The target is a bacterial transcriptional regulator of the BlaI/MecI/CopY family.

Target sequence: MKPRSHLDLSRRERQIMEAVYKLGSATVSDVMAELPDPPSYSAVRAMLGKLEAKGCLEHRQEGPRYLYLAIVPRQEARESALQRLVRTFFDGSTEKAVTALLGMSAGEMTDEELDRLSAVIEEAKKGDK

Starting minibinder: SLEELKKRRKEVVKYFHKLQDKLGDLYEEAKENGASEEILSTIESMMIGSVETYDDILDLIDRAIAEVEAQ

Predicted structure:
Amino acid sequence: MKPRSHLDLSRRERQIMEAVYKLGSATVSDVMAELPDPPSYSAVRAMLGKLEAKGCLEHRQEGPRYLYLAIVPRQEARESALQRLVRTFFDGSTEKAVTALLGMSAGEMTDEELDRLSAVIEEAKKGDK
Amino acid sequence: SLEELKKRRKEVVKYFHKLQDKLGDLYEEAKENGASEEILSTIESMMIGSVETYDDILDLIDRAIAEVEAQ
């Protein structure tokens, strides 16, 4: 069964996944410490179990408690979210999405950042042939 | 007042934590007494649903606090 992307998750589920990604592996208590205004231990435990049932997490037993780990690497989850955003709002056009992002960021980027983006674009052109 | 809103916020946190832990106790008691997976899943859904209400109430109180502080 393939793991689900972050876009299928509630706000609290996303917060929990980010906590697990940050920590690498996490107990219920570890997750609670990362959450703003955490719900109770029992509620967080139930939410972790639900995320596991959805295929987002797995557990390893460490004595009397579970350690939760993300099934989908953070980089893959990030790439999946971007692909959905491009498909949903930019008709699948990467060019439109990048153009919109640059338009929103105009004047906020340093010359060094712009040079790095140009290099990425040039590298992509080399791979296109 | 600001102090009353902050007091209510702490009370909401305490109340919902107690509710969620009591639902957890109910889950464990039901499981020990052989309740079906359907009943157990329902209790878990109630715990998770309570988190949504908890978040909504805290968001409302925080908006009220921000408005009072801006006066």
């Amino acid at each position: 069964m393939k793991p689900r992307s972050h876009l299928d998750l509630s706000r609290r589920e996303r917060q929990i996944m980010e906590a697990v990604y940050k920590l690498g592996s996490a107990t219920v208590s570890d997750v609670m410490a990362e959450l703003p205004d955490p719900p109770s231990y029992s509620a967080v435990r139930a939410m972790l179990g639900k995320l596991e049932a959805k295929g987002c997490l797995e557990h390893r037993q460490e004595g009397p408690r579970y350690l939760y780990l993300a099934i989908v690497p953070r980089q893959e989850a990030r790439e999946s979210a971007l692909q959905r955003l491009v498909r949903t709002f930019f008709d699948g056009s990467t060019e439109k999405a990048v153009t919109a992002l640059l338009g929103m960021s105009a004047g906020e980027m340093t010359d060094e950042e712009l040079d790095r983006l140009s290099a990425v674009i040039e590298e992509a052109k080399k791979g296109d042939k | 007042s600001l102090e009353e809103l902050k007091k209510r916020r702490k009370e909401v946190v305490k109340y919902f934590h107690k509710l969620q832990d009591k639902l957890g106790d109910l889950y464990e008691e039901a499981k020990e007494n052989g309740a079906s997976e359907e009943i157990l899943s329902t209790i878990e859904s109630m715990m998770i649903g309570s988190v949504e209400t908890y978040d909504d109430i805290l968001d409302l109180i925080d908006r009220a606090i921000a408005e009072v502080e801006a006066q």

Every structure and binding outcome here comes from computation rather than experiment.

Up, down, or flat: how do the binder edits p.Ser45Asp and p.Tyr54Met together affect binding?

Prediction: Up. Both sit on the binder's second helix. Ser45 has no steady partner, whereas Asp45 forms a salt bridge with target Lys50. Tyr54 hydrogen-bonds to the backbone of target Asp37 and Pro38, while Met54 only grazes target Arg12 and Asp37. Binder Asp62 also stops crowding the like-charged target Asp37. Better charge matching may outweigh the lost hydrogen bonds, though neither edit is tested alone. This mutant becomes the working design.

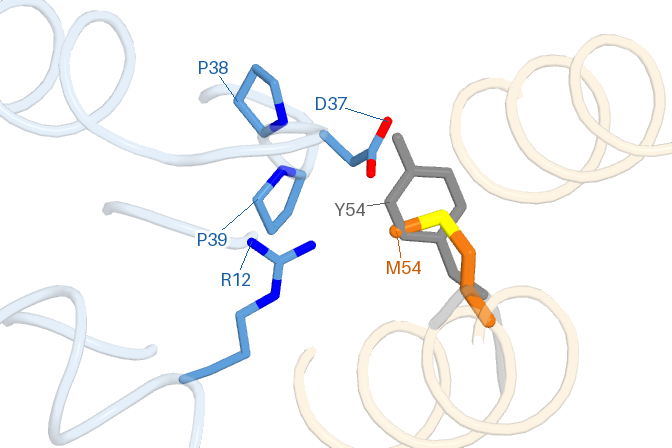
Binder edit p.Tyr54Met, with the old side chain gray, the new one orange, and target Arg12, Asp37, Pro38 and Pro39 blue. Each close-up shows one of several predicted models, with close polar atoms joined by dashes; the text follows the consensus of the predictions, so the two can differ.

Does p.Gln20Asn with p.Glu44Lys improve binding to the target?

Prediction: No, it makes binding much worse. On the binder's first helix, Gln20 hydrogen-bonds to the backbone of target Ser40 and rests against target Ala43. Asn20, one carbon shorter, appears unable to reach properly. On the second helix, Lys44 keeps Glu44's contact with target Ala46 but brings positive charge to a surface rich in arginine and lysine.

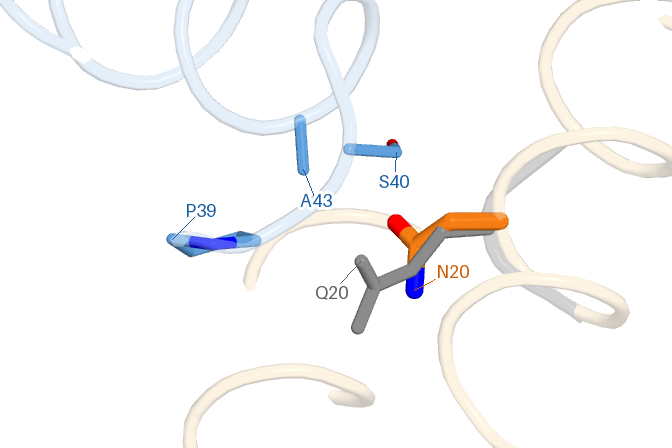
Binder edit p.Gln20Asn, with target Pro39, Ser40 and Ala43.

Is binding enhanced by p.Val13Leu with p.Met47Leu?

Prediction: Yes, enhanced. On the binder's first helix, Leu13 reaches target Asp37, whereas the shorter valine makes no lasting contact. On the second, Leu47 keeps methionine's contacts with target Ser42 and Ala46 and adds target Ala43. Binder Met54 also settles against target Pro39. Snugger packing is a plausible explanation, and both edits join the working design.

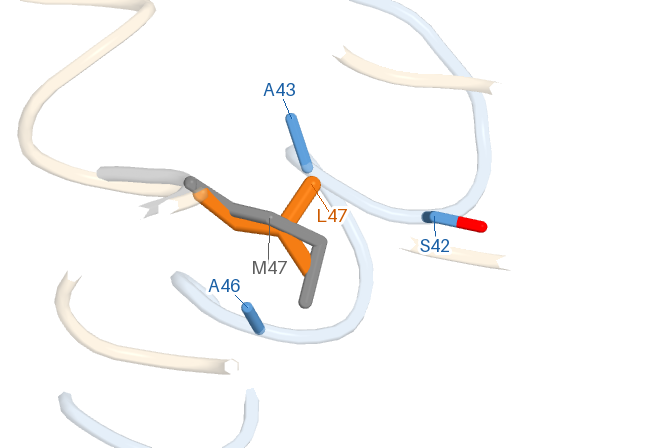
Binder edit p.Met47Leu, with target Ser42, Ala43 and Ala46.

What's the verdict on p.Glu28Lys with p.Leu47Lys?

Prediction: Strongly unfavourable, and no reliable bound structure emerges. In the working design, first-helix Glu28 pairs with target Arg45, and Leu47 covers target Ser42, Ala43 and Ala46. One lysine would replace attraction with repulsion, and the other would put a charge against a largely nonpolar patch. Either could be responsible.

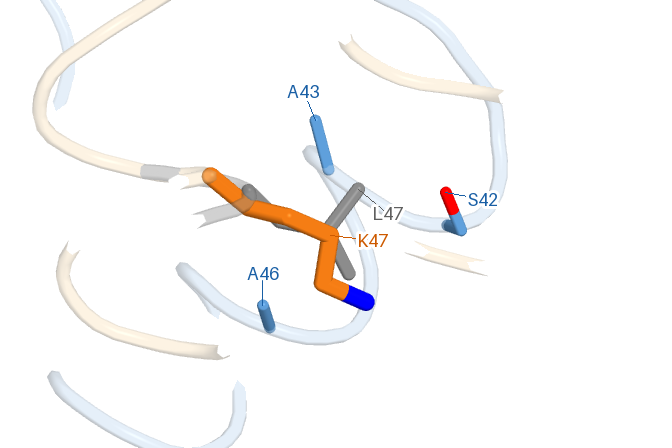
Binder edit p.Leu47Lys, with target Ser42, Ala43 and Ala46.

Would p.Ile48Phe with p.Asp59Thr make the binder better?

Prediction: Probably not; it looks worse. Both edits are on the second helix. Phe48 meets the same target residues as isoleucine, Ala46, Met47 and Lys50, so the ring finds no new partner. Thr59 gives up aspartate's salt bridge with target Arg11. That loss may cost more than binder Asp21's new hydrogen bonds to target Ser40 and Ser42 repay.

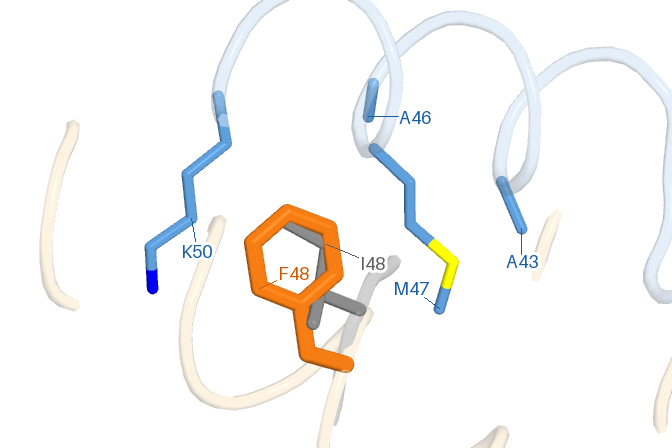
Binder edit p.Ile48Phe, with target Ala43, Ala46, Met47 and Lys50.

Does binding go up, down, or stay flat with p.Asp21Thr and p.Ile48Lys?

Prediction: Sharply down, with the binder's placement left uncertain. Asp21, on the binder's first helix, only brushes target Ser40, while Ile48 lies against target Ala46, Met47 and Lys50. Putting lysine on that nonpolar surface, beside another lysine, seems the likelier problem, although the threonine may contribute.

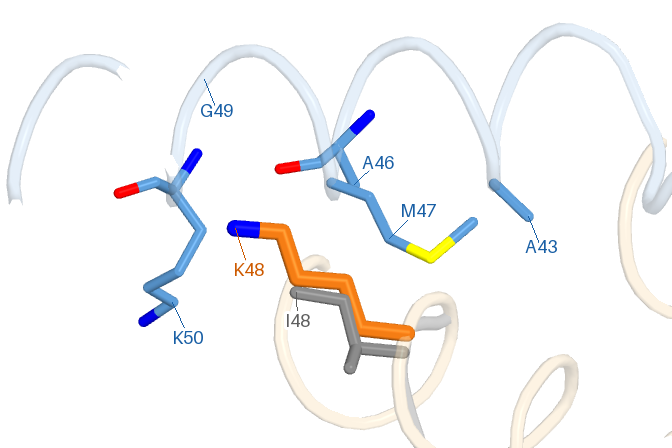
Binder edit p.Ile48Lys, with the mutant laid onto the earlier design's pose and target Ala43, Ala46, Met47, Gly49 and Lys50 drawn.

Does p.Arg9Tyr with p.Glu44Thr improve binding?

Prediction: No, it makes binding worse. Arg9, early in the binder's first helix, forms a salt bridge with target Asp37. Tyr9 hydrogen-bonds to that aspartate and leans on it, but supplies no opposite charge, and binder Leu13 and Leu58 lose touch with it. Thr44 scarcely reaches target Ala46, which Glu44 contacts. Both edits may loosen the fit.

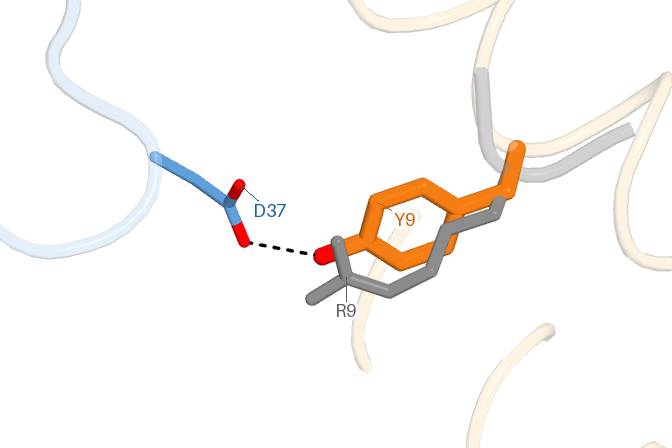
Binder edit p.Arg9Tyr, with target Asp37.

Is binding enhanced by p.Gln20Met with p.Asp21Lys?

Prediction: No, diminished. In the working design, Gln20 hydrogen-bonds to both the backbone and the side chain of target Ser40. Met20 lies against target Pro39 and Ser40, but lacks the amide that makes those bonds. Lys21 loses even aspartate's faint contact with target Ser40. The result suggests that packing alone is a poor substitute for polar bonds here.

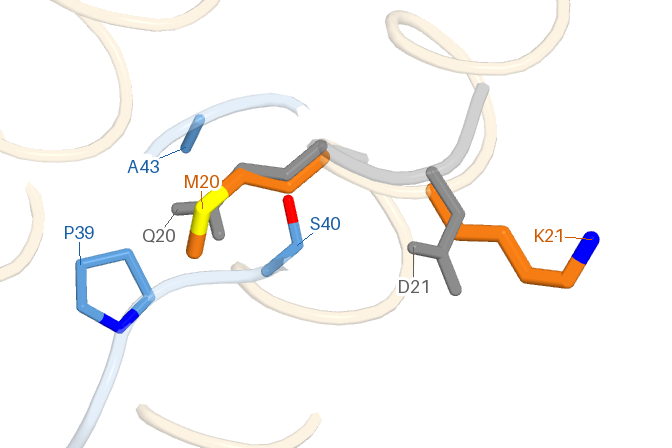
Binder edits p.Gln20Met and p.Asp21Lys, with target Pro39, Ser40 and Ala43.

What's the verdict on p.Asp55Gln with p.Asp59Phe?

Prediction: Unfavourable, with much weaker binding. These aspartates sit one turn apart on the binder's second helix, where Asp55 forms salt bridges with target Arg11 and Arg12, and Asp59 with Arg11. Gln55 merely rests against target Arg12, and Phe59 finds no stable partner. Leaving these arginines without a countercharge probably explains the drop.

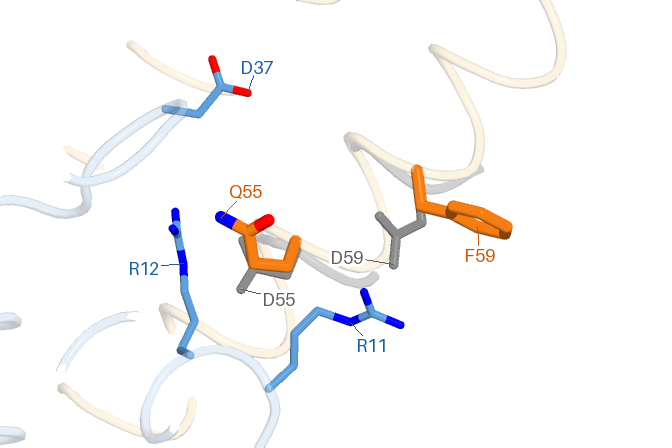
Binder edits p.Asp55Gln and p.Asp59Phe, with target Arg11, Arg12 and Asp37.

Would p.Gly24Leu with p.Met54Phe make the binder better?

Prediction: Probably not; it looks far worse, and the complex cannot be modelled with confidence. Gly24, on the binder's first helix, just skims target Ser42, and Met54 lies against target Pro39. Leucine may need room that glycine leaves free. Phenylalanine is stiffer than methionine, but the starting design accommodates tyrosine there, so ring size alone is a doubtful explanation.

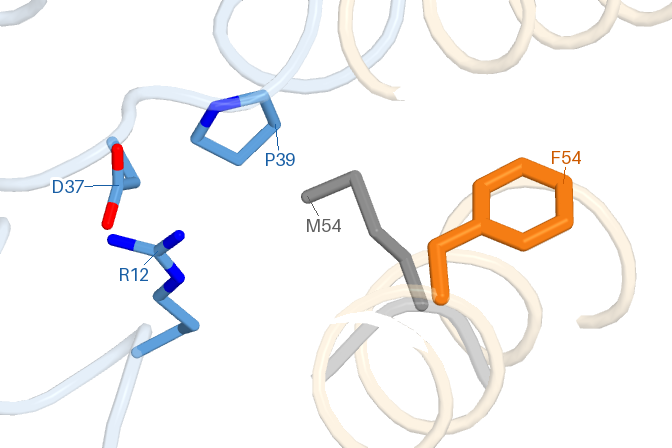
Binder edit p.Met54Phe, with target Arg12, Asp37 and Pro39.

Up, down, or flat: what do p.Gln20Trp and p.Glu44Phe do to binding?

Prediction: Down, by a lot. Trp20 covers target Pro39, Ser40 and Ala43 but loses glutamine's hydrogen bonds. Phe44 touches only target Ala46, as glutamate does, and removes a negative charge. Binder Lys31 also ends up near target Arg45, a likely repulsion. Aromatic bulk apparently cannot make up for these changes.

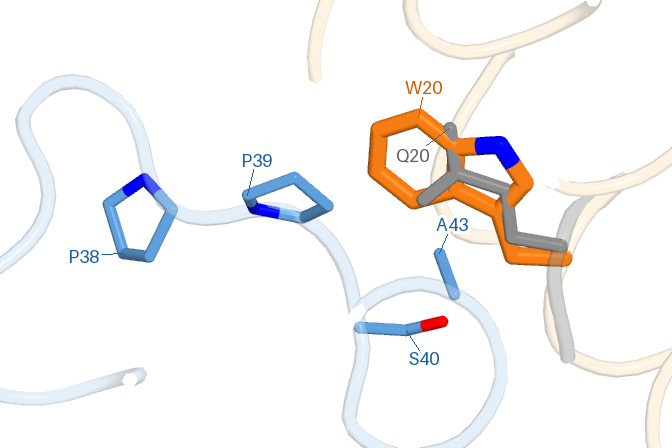
Binder edit p.Gln20Trp, with target Pro38, Pro39, Ser40 and Ala43.

Does p.Glu44Lys with p.Val51Ile improve binding?

Prediction: No, it makes binding far worse and yields no trustworthy bound arrangement. Val51, on the binder's second helix, nestles among target Arg12, Pro39 and Met47, where isoleucine's extra carbon might not fit. Lys44 replaces the glutamate beside target Ala46 and appears in an earlier mutant with a similarly large drop, so valine's replacement cannot be singled out.

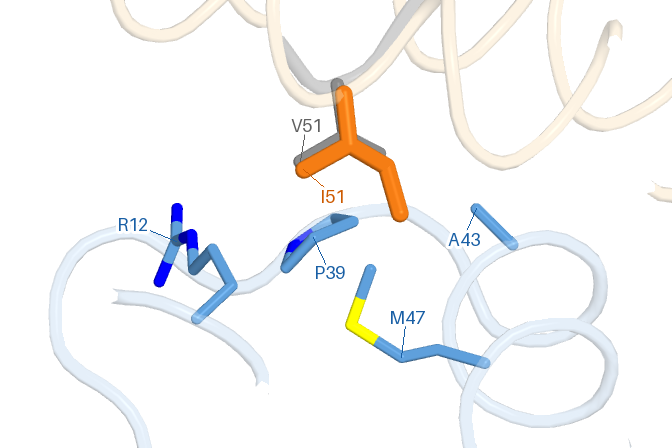
Binder edit p.Val51Ile, with target Arg12, Pro39, Ala43 and Met47.

Is binding enhanced by p.Gln20Glu with p.Glu28Arg?

Prediction: No, diminished. Glu20, similar in shape to glutamine, preserves the hydrogen bonds to target Ser40 and the contact with target Ala43. Arg28 loses glutamate's salt bridge with target Arg45 and only grazes target Ser42. The contacts point toward the charge reversal at binder position 28, without clearing Glu20.

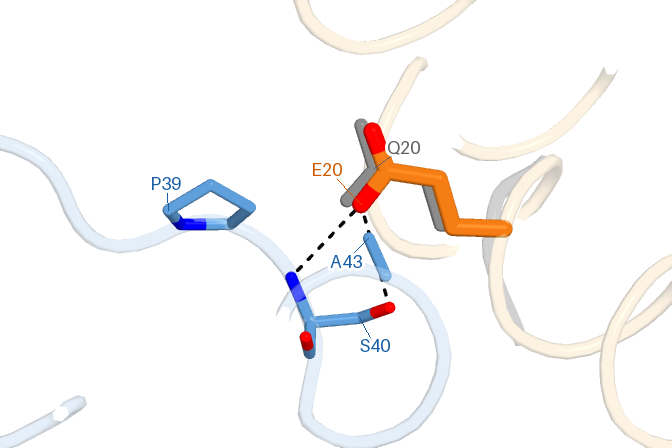
Binder edit p.Gln20Glu, with target Pro39, Ser40 and Ala43.

What's the verdict on p.Gly24Ala with p.Leu58Gln?

Prediction: Unfavourable, with weaker binding. Like glycine, Ala24 hardly meets target Ser42. On the second helix, Gln58 gives up leucine's contact with target Asp37. Elsewhere, binder Asp21 gains hydrogen bonds to target Ser40 and Ser42, but binder Glu28 parts from target Arg45, and binder Leu13 from target Asp37. This suggests a shift in the fit, which either edit could cause.

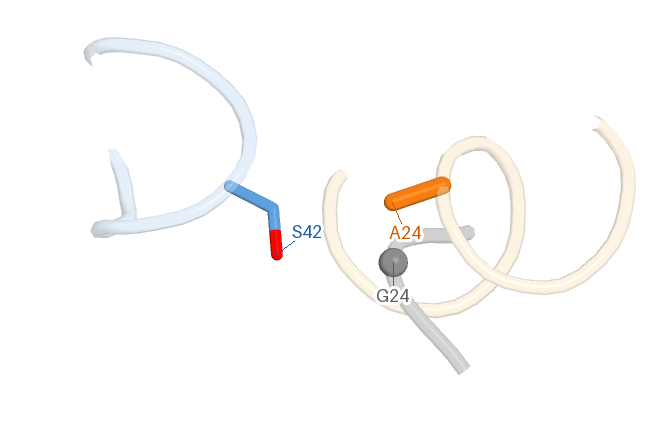
Binder edit p.Gly24Ala, with target Ser42.

Would p.Tyr27Pro with p.Glu44Pro make the binder better?

Prediction: Probably not; it looks worse. Pro27 loses tyrosine's marginal contact with target Arg45, and Pro44 keeps little of glutamate's contact with target Ala46. Proline lacks the backbone NH that helices use for hydrogen bonding, and this mutant puts one in each binder helix. Local distortion could explain why binder Glu28 also loses its salt bridge with target Arg45.

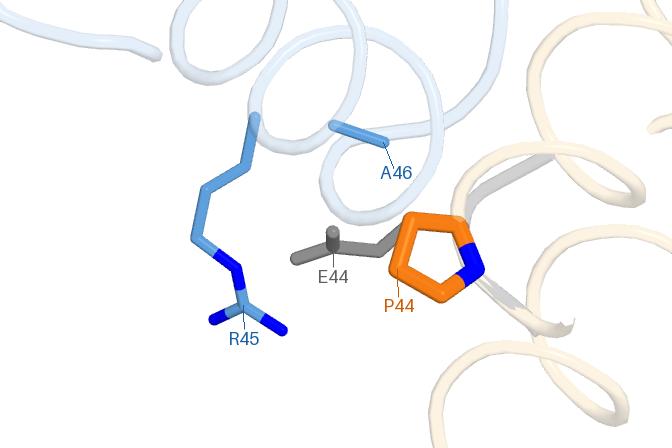
Binder edit p.Glu44Pro, with target Arg45 and Ala46.

Up, down, or flat: how do p.Val51Phe and p.Asp55Trp affect binding?

Prediction: Steeply down. Phe51 keeps valine's contacts with target Pro39 and Met47, trading target Arg12 for Ile16 and Ala43. Trp55 spreads over target Arg12, Gln15 and Leu35 and hydrogen-bonds to the backbone of target Asp37. However, Asp55's salt bridges with target Arg11 and Arg12 vanish, although binder Asp56 picks up Arg12. Broader contact does not appear to replace the original charge pairing and compact fit.

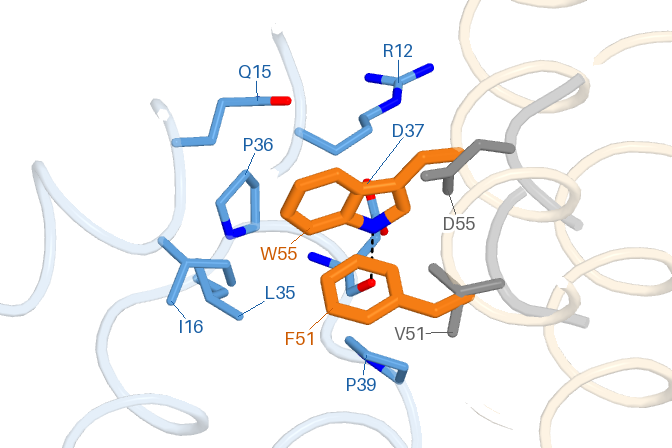
Binder edits p.Asp55Trp and p.Val51Phe, with target Arg12, Gln15, Ile16, Leu35, Pro36, Asp37 and Pro39.

Does p.Leu13Tyr with p.Asp45Arg improve binding?

Prediction: No, it's roughly neutral. Tyr13 keeps leucine's contact with target Asp37, extends to target Pro38 and hydrogen-bonds to its backbone, while binder His17 loses its own bond there. Arg45 in the binder has no steady partner, so the salt bridge to target Lys50 disappears. Gains and losses may cancel, or that bridge may matter little. The working design is unchanged.

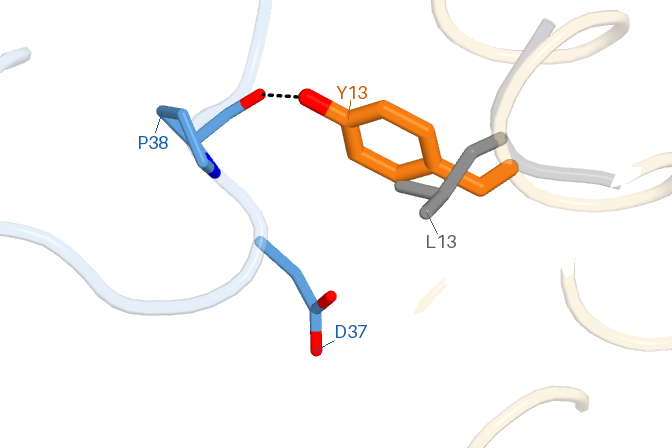
Binder edit p.Leu13Tyr, with target Asp37 and Pro38.

The best design overall carries p.Val13Leu, p.Ser45Asp, p.Met47Leu and p.Tyr54Met. It is predicted to bind better than the starting design, with a confidently modelled interface.

Final sequence: SLEELKKRRKEVLKYFHKLQDKLGDLYEEAKENGASEEILSTIEDMLIGSVETMDDILDLIDRAIAEVEAQ

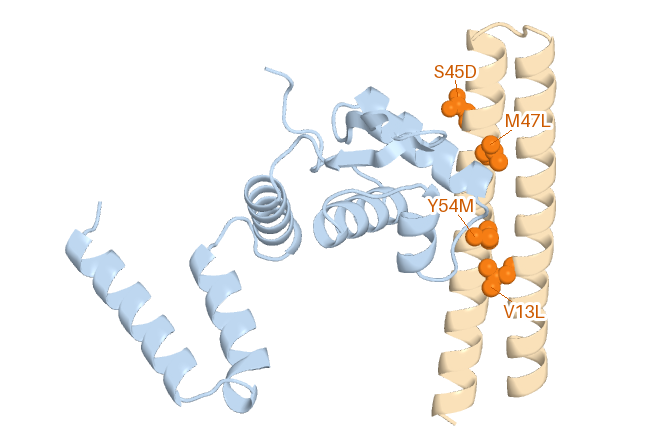
The final complex, with the target pale blue, the binder pale orange, and side chains that differ from the start as orange spheres.

The predictions favour charge matching around a compactly packed centre, though paired edits leave each residue's share uncertain. The binder should offer Asp55 and Asp59 to target Arg11 and Arg12, Glu28 to target Arg45, and Arg9 to target Asp37. Binder Asp45 pairs with target Lys50 but seems more negotiable.

In the centre, the predictions favour aliphatic side chains: binder Leu47 and Ile48 on the target helix bearing Ala43, Ala46 and Met47, and binder Val51 and Met54 against target Pro39. Along the target's loop, binder Leu13 and Leu58 meet Asp37, His17 hydrogen-bonds to the backbone of Pro38, and Gln20 has the length and polarity to engage Ser40. Binder Gly24 and Glu44 are best kept, since every mutant replacing either is predicted to bind less well.

The predictions argue against positive charge at binder positions 28, 44, 47 and 48, removal of the acids facing the target's arginines, prolines within the helices, and large rings that add contact at the expense of hydrogen bonds or salt bridges.